Mini-ribonuclease 3 is a small enzyme from Bacillota that takes part in ribosomal RNA maturation. The site addressed here by a nanobody was a largely helical surface, where tyrosines and other hydrophobic residues lay among acidic and basic side chains.

Target sequence: MEVDSKLSNTTALAYIGDAVYELYVREYVMERGGVRVDRINRMAISFVKADAQALAARGLMEDFLTEEELRLLKRARNHTRTSKPRGSTPIDYKLATGLEALVGYLYLSGNKERCDEVIARAIRLIEEGRE

Starting nanobody sequence: DVQLVESGGGLVQPGGSLRLSCVASGFSFRFNGVGWVRQAPGKGLEWVSYITMDGIKKYADSVEGRFAISRDNAKNTLYLQMNRLKPEDTAVYYCAKEYGRGKLGENPEEHIAGQGTQVTVSS

Predicted complex (target, then binder):
Amino acid sequence: MEVDSKLSNTTALAYIGDAVYELYVREYVMERGGVRVDRINRMAISFVKADAQALAARGLMEDFLTEEELRLLKRARNHTRTSKPRGSTPIDYKLATGLEALVGYLYLSGNKERCDEVIARAIRLIEEGRE
Amino acid sequence: DVQLVESGGGLVQPGGSLRLSCVASGFSFRFNGVGWVRQAPGKGLEWVSYITMDGIKKYADSVEGRFAISRDNAKNTLYLQMNRLKPEDTAVYYCAKEYGRGKLGENPEEHIAGQGTQVTVSS
Repeated sequence: MEVDSKLSNTTALAYIGDAVYELYVREYVMERGGVRVDRINRMAISFVKADAQALAARGLMEDFLTEEELRLLKRARNHTRTSKPRGSTPIDYKLATGLEALVGYLYLSGNKERCDEVIARAIRLIEEGRE
Repeated sequence: DVQLVESGGGLVQPGGSLRLSCVASGFSFRFNGVGWVRQAPGKGLEWVSYITMDGIKKYADSVEGRFAISRDNAKNTLYLQMNRLKPEDTAVYYCAKEYGRGKLGENPEEHIAGQGTQVTVSS
């Protein structure tokens, strides 16, 4: 199937996973922050920035991911070329891309319930890291 | 407005099983914790079970091992599979949503919005 070839390309997975993760974050912050655009925008940025995503990726890798999910996240992280993203370290950028590739994989493979769980856990890990 | 519509209750003999459902609307289901509370005749509300938005399940001691909570975010539906039912499980069962800062176990009456579904376990 056409989707299967894309599931082996971690750059393509991260491409779609970036959009899926952002959509979920926006739903979450609107649920919590109401309709004040400046507030919900600041909340959303706090979850999508590379260092926040890297924190979530680290927590997910410790205990939550299946063996297959963990291998995919690590593969995407390891294949990510260093660019010069604003406000992040090279390792944070790679970890963030790994998370996005995992999200993209779950979304494109039709595992919507697991996609929801992984993103929900990522959000919780980011919030807990602010304590 | 938050709406929670419970169903699946009924009369069963001890040792029997029931599956409760709760259809939710008016809030982002997948980003809220949800659960079950119950009220036995002449008693206050007692929390039964809770499932977090990231899928962590918790149970009251009195039901652990017999009840299984689950959720289906695509259908905005919460479930409770109740097995090996006992007469003391007789109650009205309510679906509950996390409201603000409260925990279901601390202030269960603040988290319900539906009419509940009656479960009666008797010989």

Residues were numbered sequentially along each chain, not by an antibody convention. All structures and binding effects were computed, and experiments would be needed to confirm them. Each design was made from, and compared with, the best one so far, called the reference.

## Design 1: Ser28

Predicted affinity fell sharply when serine 28, in the binder's first antigen-binding loop, was mutated to phenylalanine. The serine had hydrogen-bonded to target Glu27 and shared a backbone hydrogen bond with target Glu31. The variant could not be placed reliably, leaving the cause uncertain.

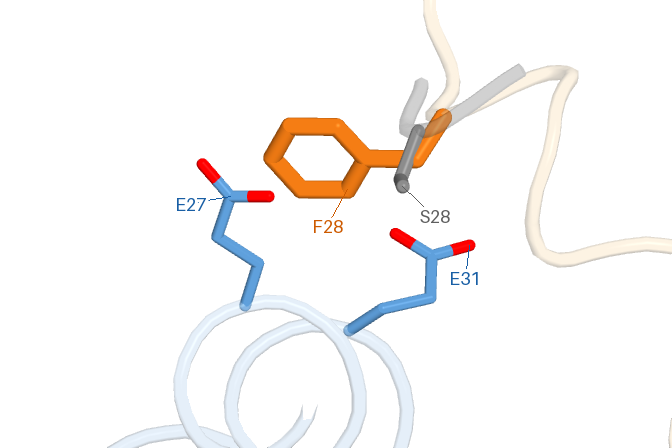
Binder serine 28 (gray) to phenylalanine (orange), with target Glu27 and Glu31 in blue. Throughout, dashed lines are the polar contacts of just the one model drawn; a bond that most other predictions lack is treated as absent in the text.

## Design 2: Ser28

Serine 28 to asparagine also scored far below the reference, with no dependable model of the complex. Asparagine can form hydrogen bonds, so polarity alone seemed insufficient to replace serine beside target Glu27.

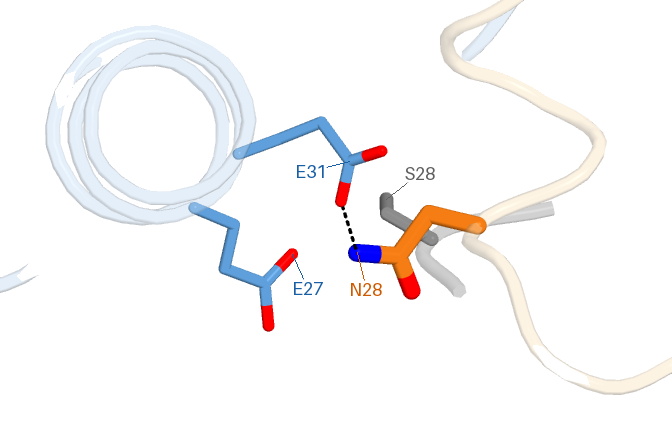
Serine 28 to asparagine, beside target Glu27 and Glu31.

## Design 3: Ile56

Mutating isoleucine 56 to arginine, in the binder's second loop, was predicted to impair binding severely. The isoleucine had made no consistent contact, and the variant's position was unresolved. Repulsion from nearby target Arg121 and Arg124 was one possible cause.

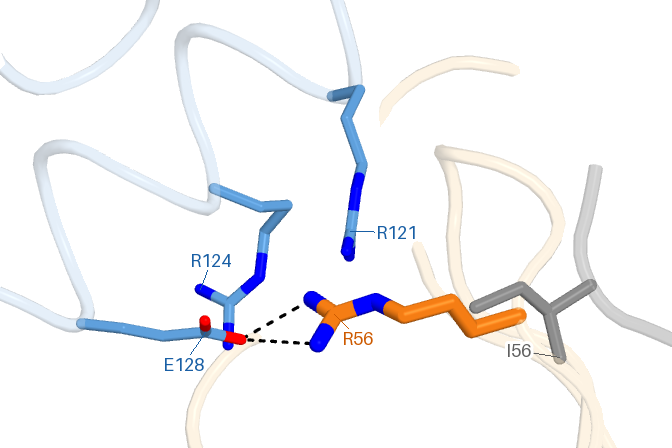
Isoleucine 56 to arginine, with target Arg121, Arg124 and Glu128.

## Design 4: Gly100

Predicted affinity rose with glycine 100 to aspartate, in the third loop, and this design replaced the starting nanobody as the reference. The glycine had lacked a lasting contact, and the aspartate only grazed target Arg124. However, binder Arg101 gained salt bridges to target Glu127 and Glu131, so the benefit may have been indirect, through repositioning of the loop.

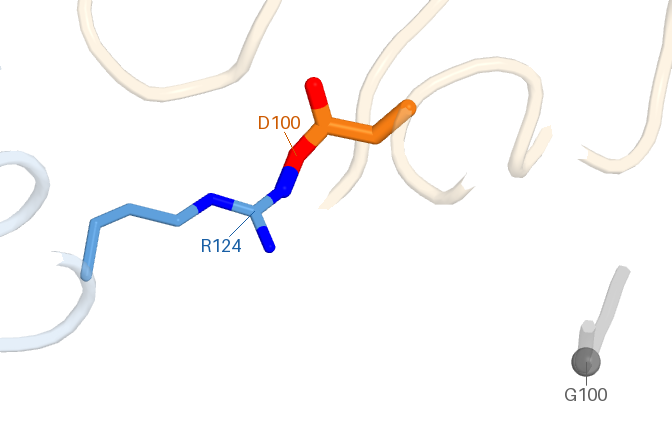
Glycine 100 to aspartate near target Arg124, with the old binder superimposed on the new pose.

## Design 5: Phe31

Phenylalanine 31 to valine outperformed the reference in silico and was carried forward. The valine kept the packing against target Tyr24, Glu27 and Tyr28 and the backbone hydrogen bond with target Arg32, while exchanging target Ile123 for Glu31. Binder Asn32 replaced Ser28 in packing against that glutamate, binder Glu98 gained a salt bridge to target Arg32, and binder Arg101 lost its bridges. A new backbone hydrogen bond between binder Arg30 and target Tyr24 suggested that the smaller side chain let the first loop settle closer.

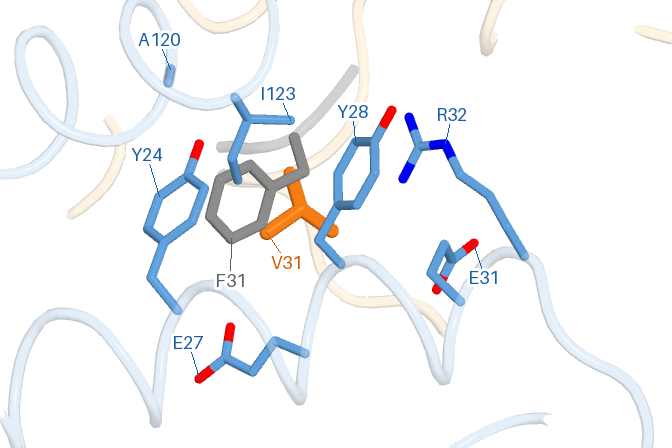
Phenylalanine 31 to valine, among target Tyr24, Glu27, Tyr28, Glu31, Arg32 and Ile123.

## Design 6: Asn32

Asparagine 32 to arginine scored about level with the reference and was not retained. The asparagine had hydrogen-bonded to target Glu31, whereas the arginine bonded to its backbone and formed a salt bridge with it. Binder Arg101 also regained target Glu127. These gains may have been offset because the new positive charge lay near target Arg32, which lost its bridge to binder Glu98.

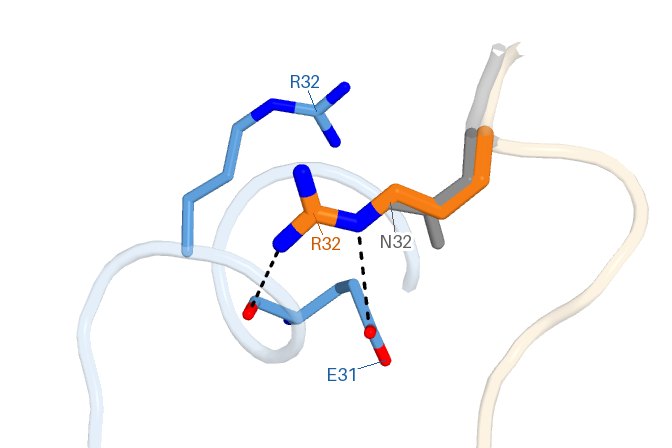
Binder asparagine 32 to arginine, beside target Glu31 and Arg32.

## Design 7: Met53

The conservative mutation of methionine 53 to leucine was predicted to be very harmful. Methionine had rested against target Tyr28, Ala120 and Ile123, but leucine reached only Tyr28. Links from binder Asn73 to target Asp116 and from binder Glu98 to target Arg32 also disappeared. This hydrophobic patch probably suited the reach and flexibility of an unbranched chain.

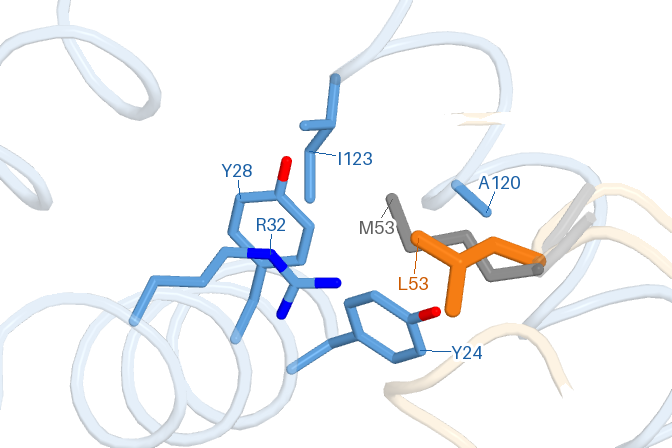
Methionine 53 to leucine, with target Tyr28, Ala120 and Ile123.

## Design 8: Ser28

Serine 28 to phenylalanine, now made alongside binder Val31 and Asp100, was predicted to improve binding and gave the new reference. The ring lay against target Glu27, Met30 and Glu31, and the backbone hydrogen bond with Glu31 persisted. This packing apparently outweighed the loss of the serine's hydrogen bond to Glu27 and of the bridge between binder Glu98 and target Arg32.

The same mutation had scored far below the starting nanobody, so its effect depended on context. Binder Val31 may have made room in the loop, although its role was not separated from that of Asp100.

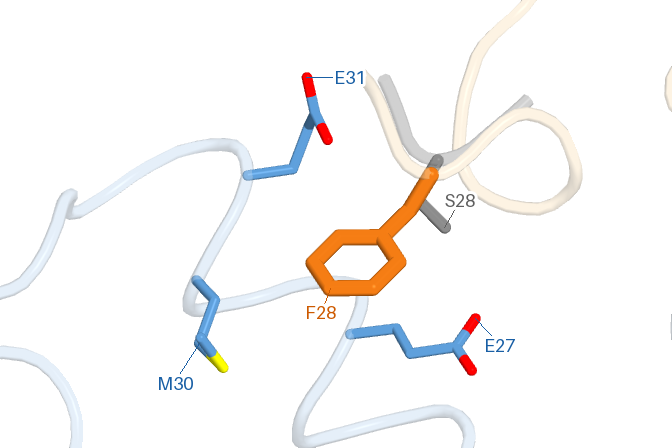
Serine 28 to phenylalanine, with target Glu27, Met30 and Glu31.

## Design 9: Ile56

Isoleucine 56 to threonine was predicted to be harmless but offered no gain, so the reference stood. Both residues merely brushed target Arg121 and Arg124, consistent with a peripheral position that accepted a small neutral residue more readily than arginine.

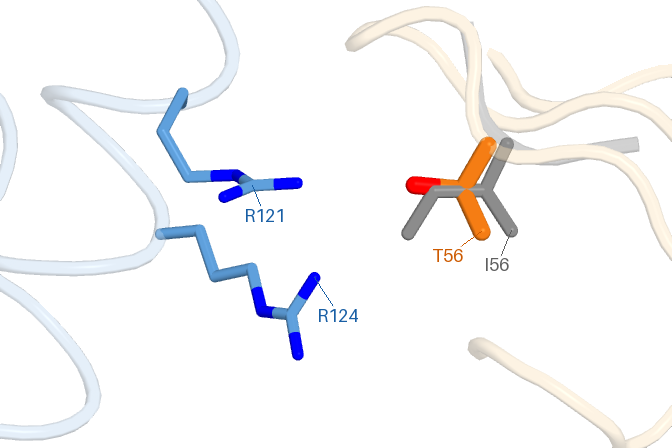
Isoleucine 56 to threonine, near target Arg121 and Arg124.

## Design 10: Val31

With valine 31 to aspartate, predicted affinity fell steeply. No trustworthy bound arrangement emerged, but a carboxylate in the valine's place would probably have been partly buried by target Tyr24 and Tyr28 and repelled by target Glu27 and Glu31.

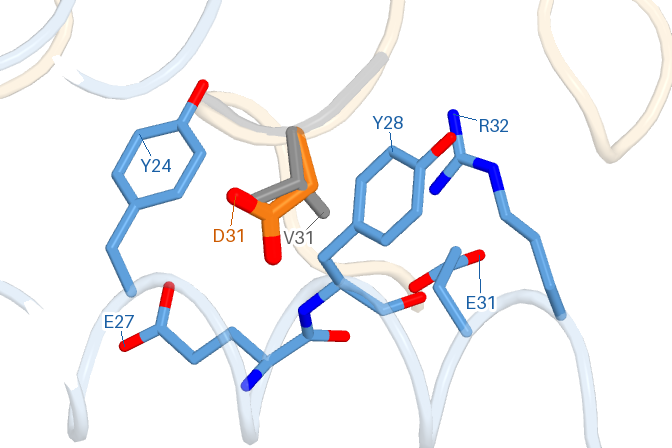
Valine 31 to aspartate, overlaid on the earlier pose, with target Tyr24, Glu27, Tyr28 and Glu31.

## Design 11: Asp54

Aspartate 54 to asparagine underperformed badly in silico. The aspartate had packed against target Ala120 and Arg121 and formed salt bridges with Arg121 and Arg124. The variant had no well-defined binding mode, but since asparagine is similar in size, the missing charge was the likely cause.

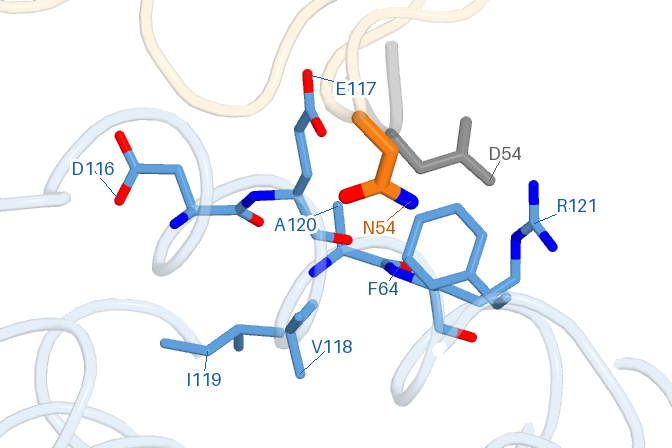
Aspartate 54 to asparagine, overlaid on the earlier pose, near target Glu117, Ala120 and Arg121.

## Design 12: Phe28

Mutation of phenylalanine 28 to asparagine was predicted to impair binding greatly. The complex could not be modelled with confidence, and a small amide presumably could not reproduce the ring's packing on target Glu27, Met30 and Glu31. Asparagine had thus fared poorly in both backgrounds.

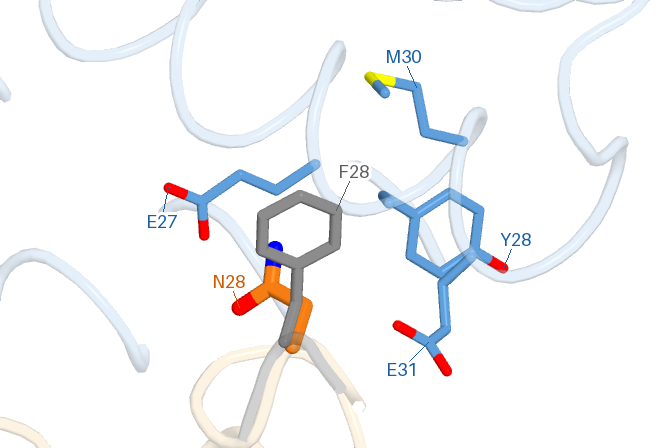
Phenylalanine 28 to asparagine, overlaid on the earlier pose, with target Glu27, Met30 and Glu31.

## Design 13: Gly55

Predicted affinity hardly moved with glycine 55 to threonine, which was not kept. The glycine had scarcely reached target Glu117, whereas the threonine packed against it and formed a hydrogen bond. Binder Asn73 meanwhile lost its packing on target Glu113, perhaps cancelling the benefit.

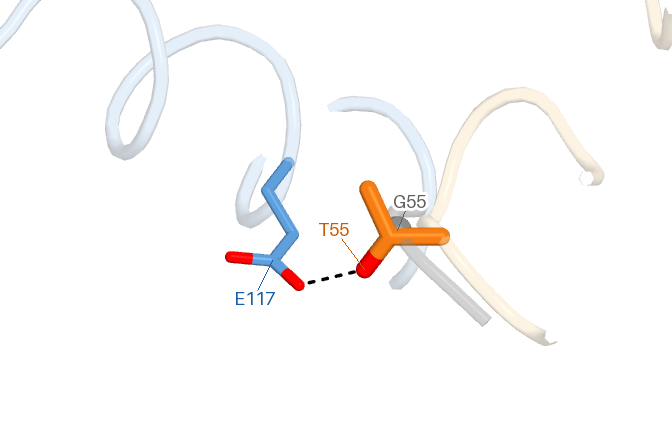
Glycine 55 to threonine, beside target Glu117.

## Design 14: Asp54

Aspartate 54 to glutamine scored far below the reference, and its placement on the target was uncertain. Like asparagine, this longer amide could not form salt bridges with target Arg121 and Arg124, strengthening the inference that charge mattered here.

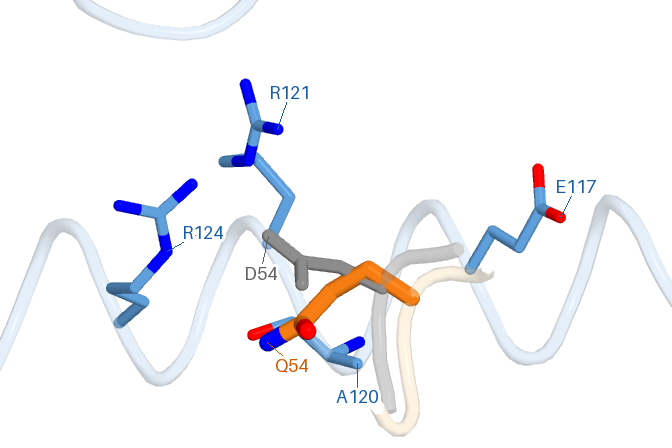
Aspartate 54 to glutamine, overlaid on the earlier pose, with target Ala120, Arg121 and Arg124.

## Design 15: Val31

A large fall in predicted affinity followed valine 31 to isoleucine. The contacts did not explain it, since packing on target Tyr24, Glu27, Tyr28 and Glu31 and the backbone bond with target Arg32 all persisted. A tight size limit was plausible, as valine had also outscored phenylalanine.

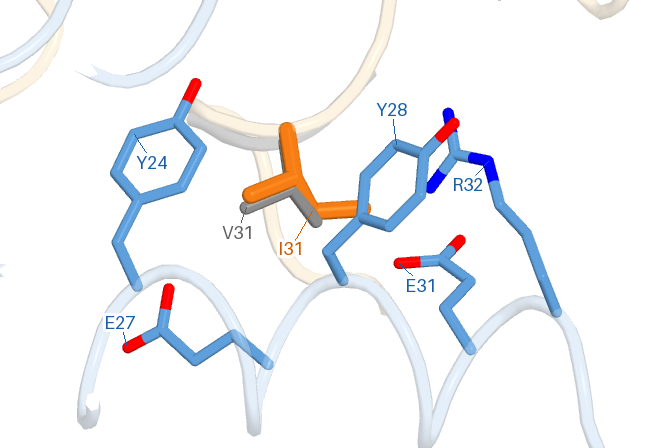
Valine 31 to isoleucine, among target Tyr24, Glu27, Tyr28, Glu31 and Arg32.

## Design 16: Phe28

Phenylalanine 28 to lysine was predicted to be strongly harmful and yielded no convincing complex. Although lysine might have paired with target Glu27 or Glu31, complementary charge seemed a poor substitute for a ring lying across those residues and target Met30.

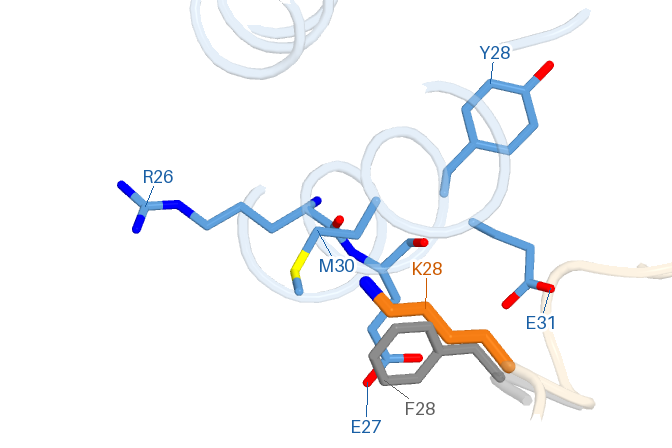
Phenylalanine 28 to lysine, overlaid on the earlier pose, with target Glu27, Met30 and Glu31.

## Design 17: Arg101

Arginine 101 to lysine was roughly neutral in silico and was not adopted. Neither residue held a stable target contact in this background, which fitted the outcome, although binder Asn73 lost its packing on target Glu113.

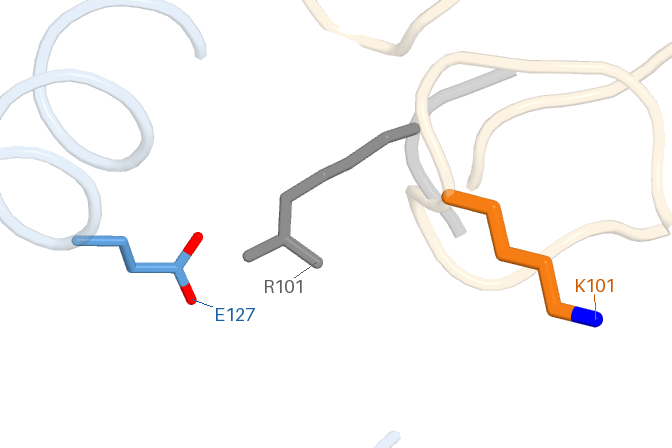
Arginine 101 to lysine, with target Glu127.

## Design 18: Arg30

Arginine 30 to tyrosine scored below the reference. The tyrosine kept the contacts with target Tyr24, packed against target Glu27 and Asp116 and hydrogen-bonded to Glu27, but lacked the arginine's salt bridges to those acidic residues. Binder Asn73 also lost its hold on target Glu113 and Asp116. Either loss may have contributed.

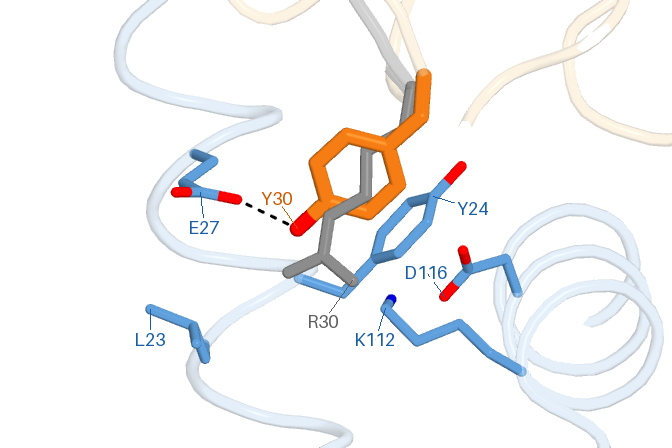
Arginine 30 to tyrosine, with target Tyr24, Glu27 and Asp116.

## The resulting interface

Design 8 was the best overall, combining serine 28 to phenylalanine, phenylalanine 31 to valine and glycine 100 to aspartate. It scored far above the starting nanobody, and its interface was predicted with confidence.

Final sequence: DVQLVESGGGLVQPGGSLRLSCVASGFFFRVNGVGWVRQAPGKGLEWVSYITMDGIKKYADSVEGRFAISRDNAKNTLYLQMNRLKPEDTAVYYCAKEYDRGKLGENPEEHIAGQGTQVTVSS

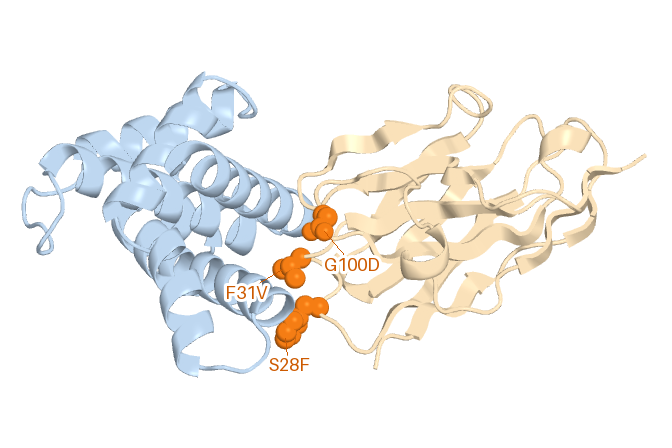
The final complex, with the target pale blue, the binder pale orange and the mutated side chains as orange spheres.

The predictions favored an interface carried by the binder's first and second loops, supported by binder Asn73 at target Glu113 and Asp116 and by binder Lys97 at target Glu31. In the first loop, they preferred a compact valine at position 31 against the target tyrosines, a positive arginine at 30 facing target Glu27 and Asp116, and an aromatic ring at 28 once binder Val31 and Asp100 were present. In the second, they preferred a flexible methionine at 53 and a negative charge at 54 facing target Arg121 and Arg124. Aspartate at binder position 100 helped when introduced, despite little direct contact, whereas extra contacts at 32 and 55 brought no net gain. The predictions argued against larger or acidic residues at binder position 31, asparagine or lysine at 28, tyrosine at 30, leucine at 53, neutral amides at 54 and arginine at 56.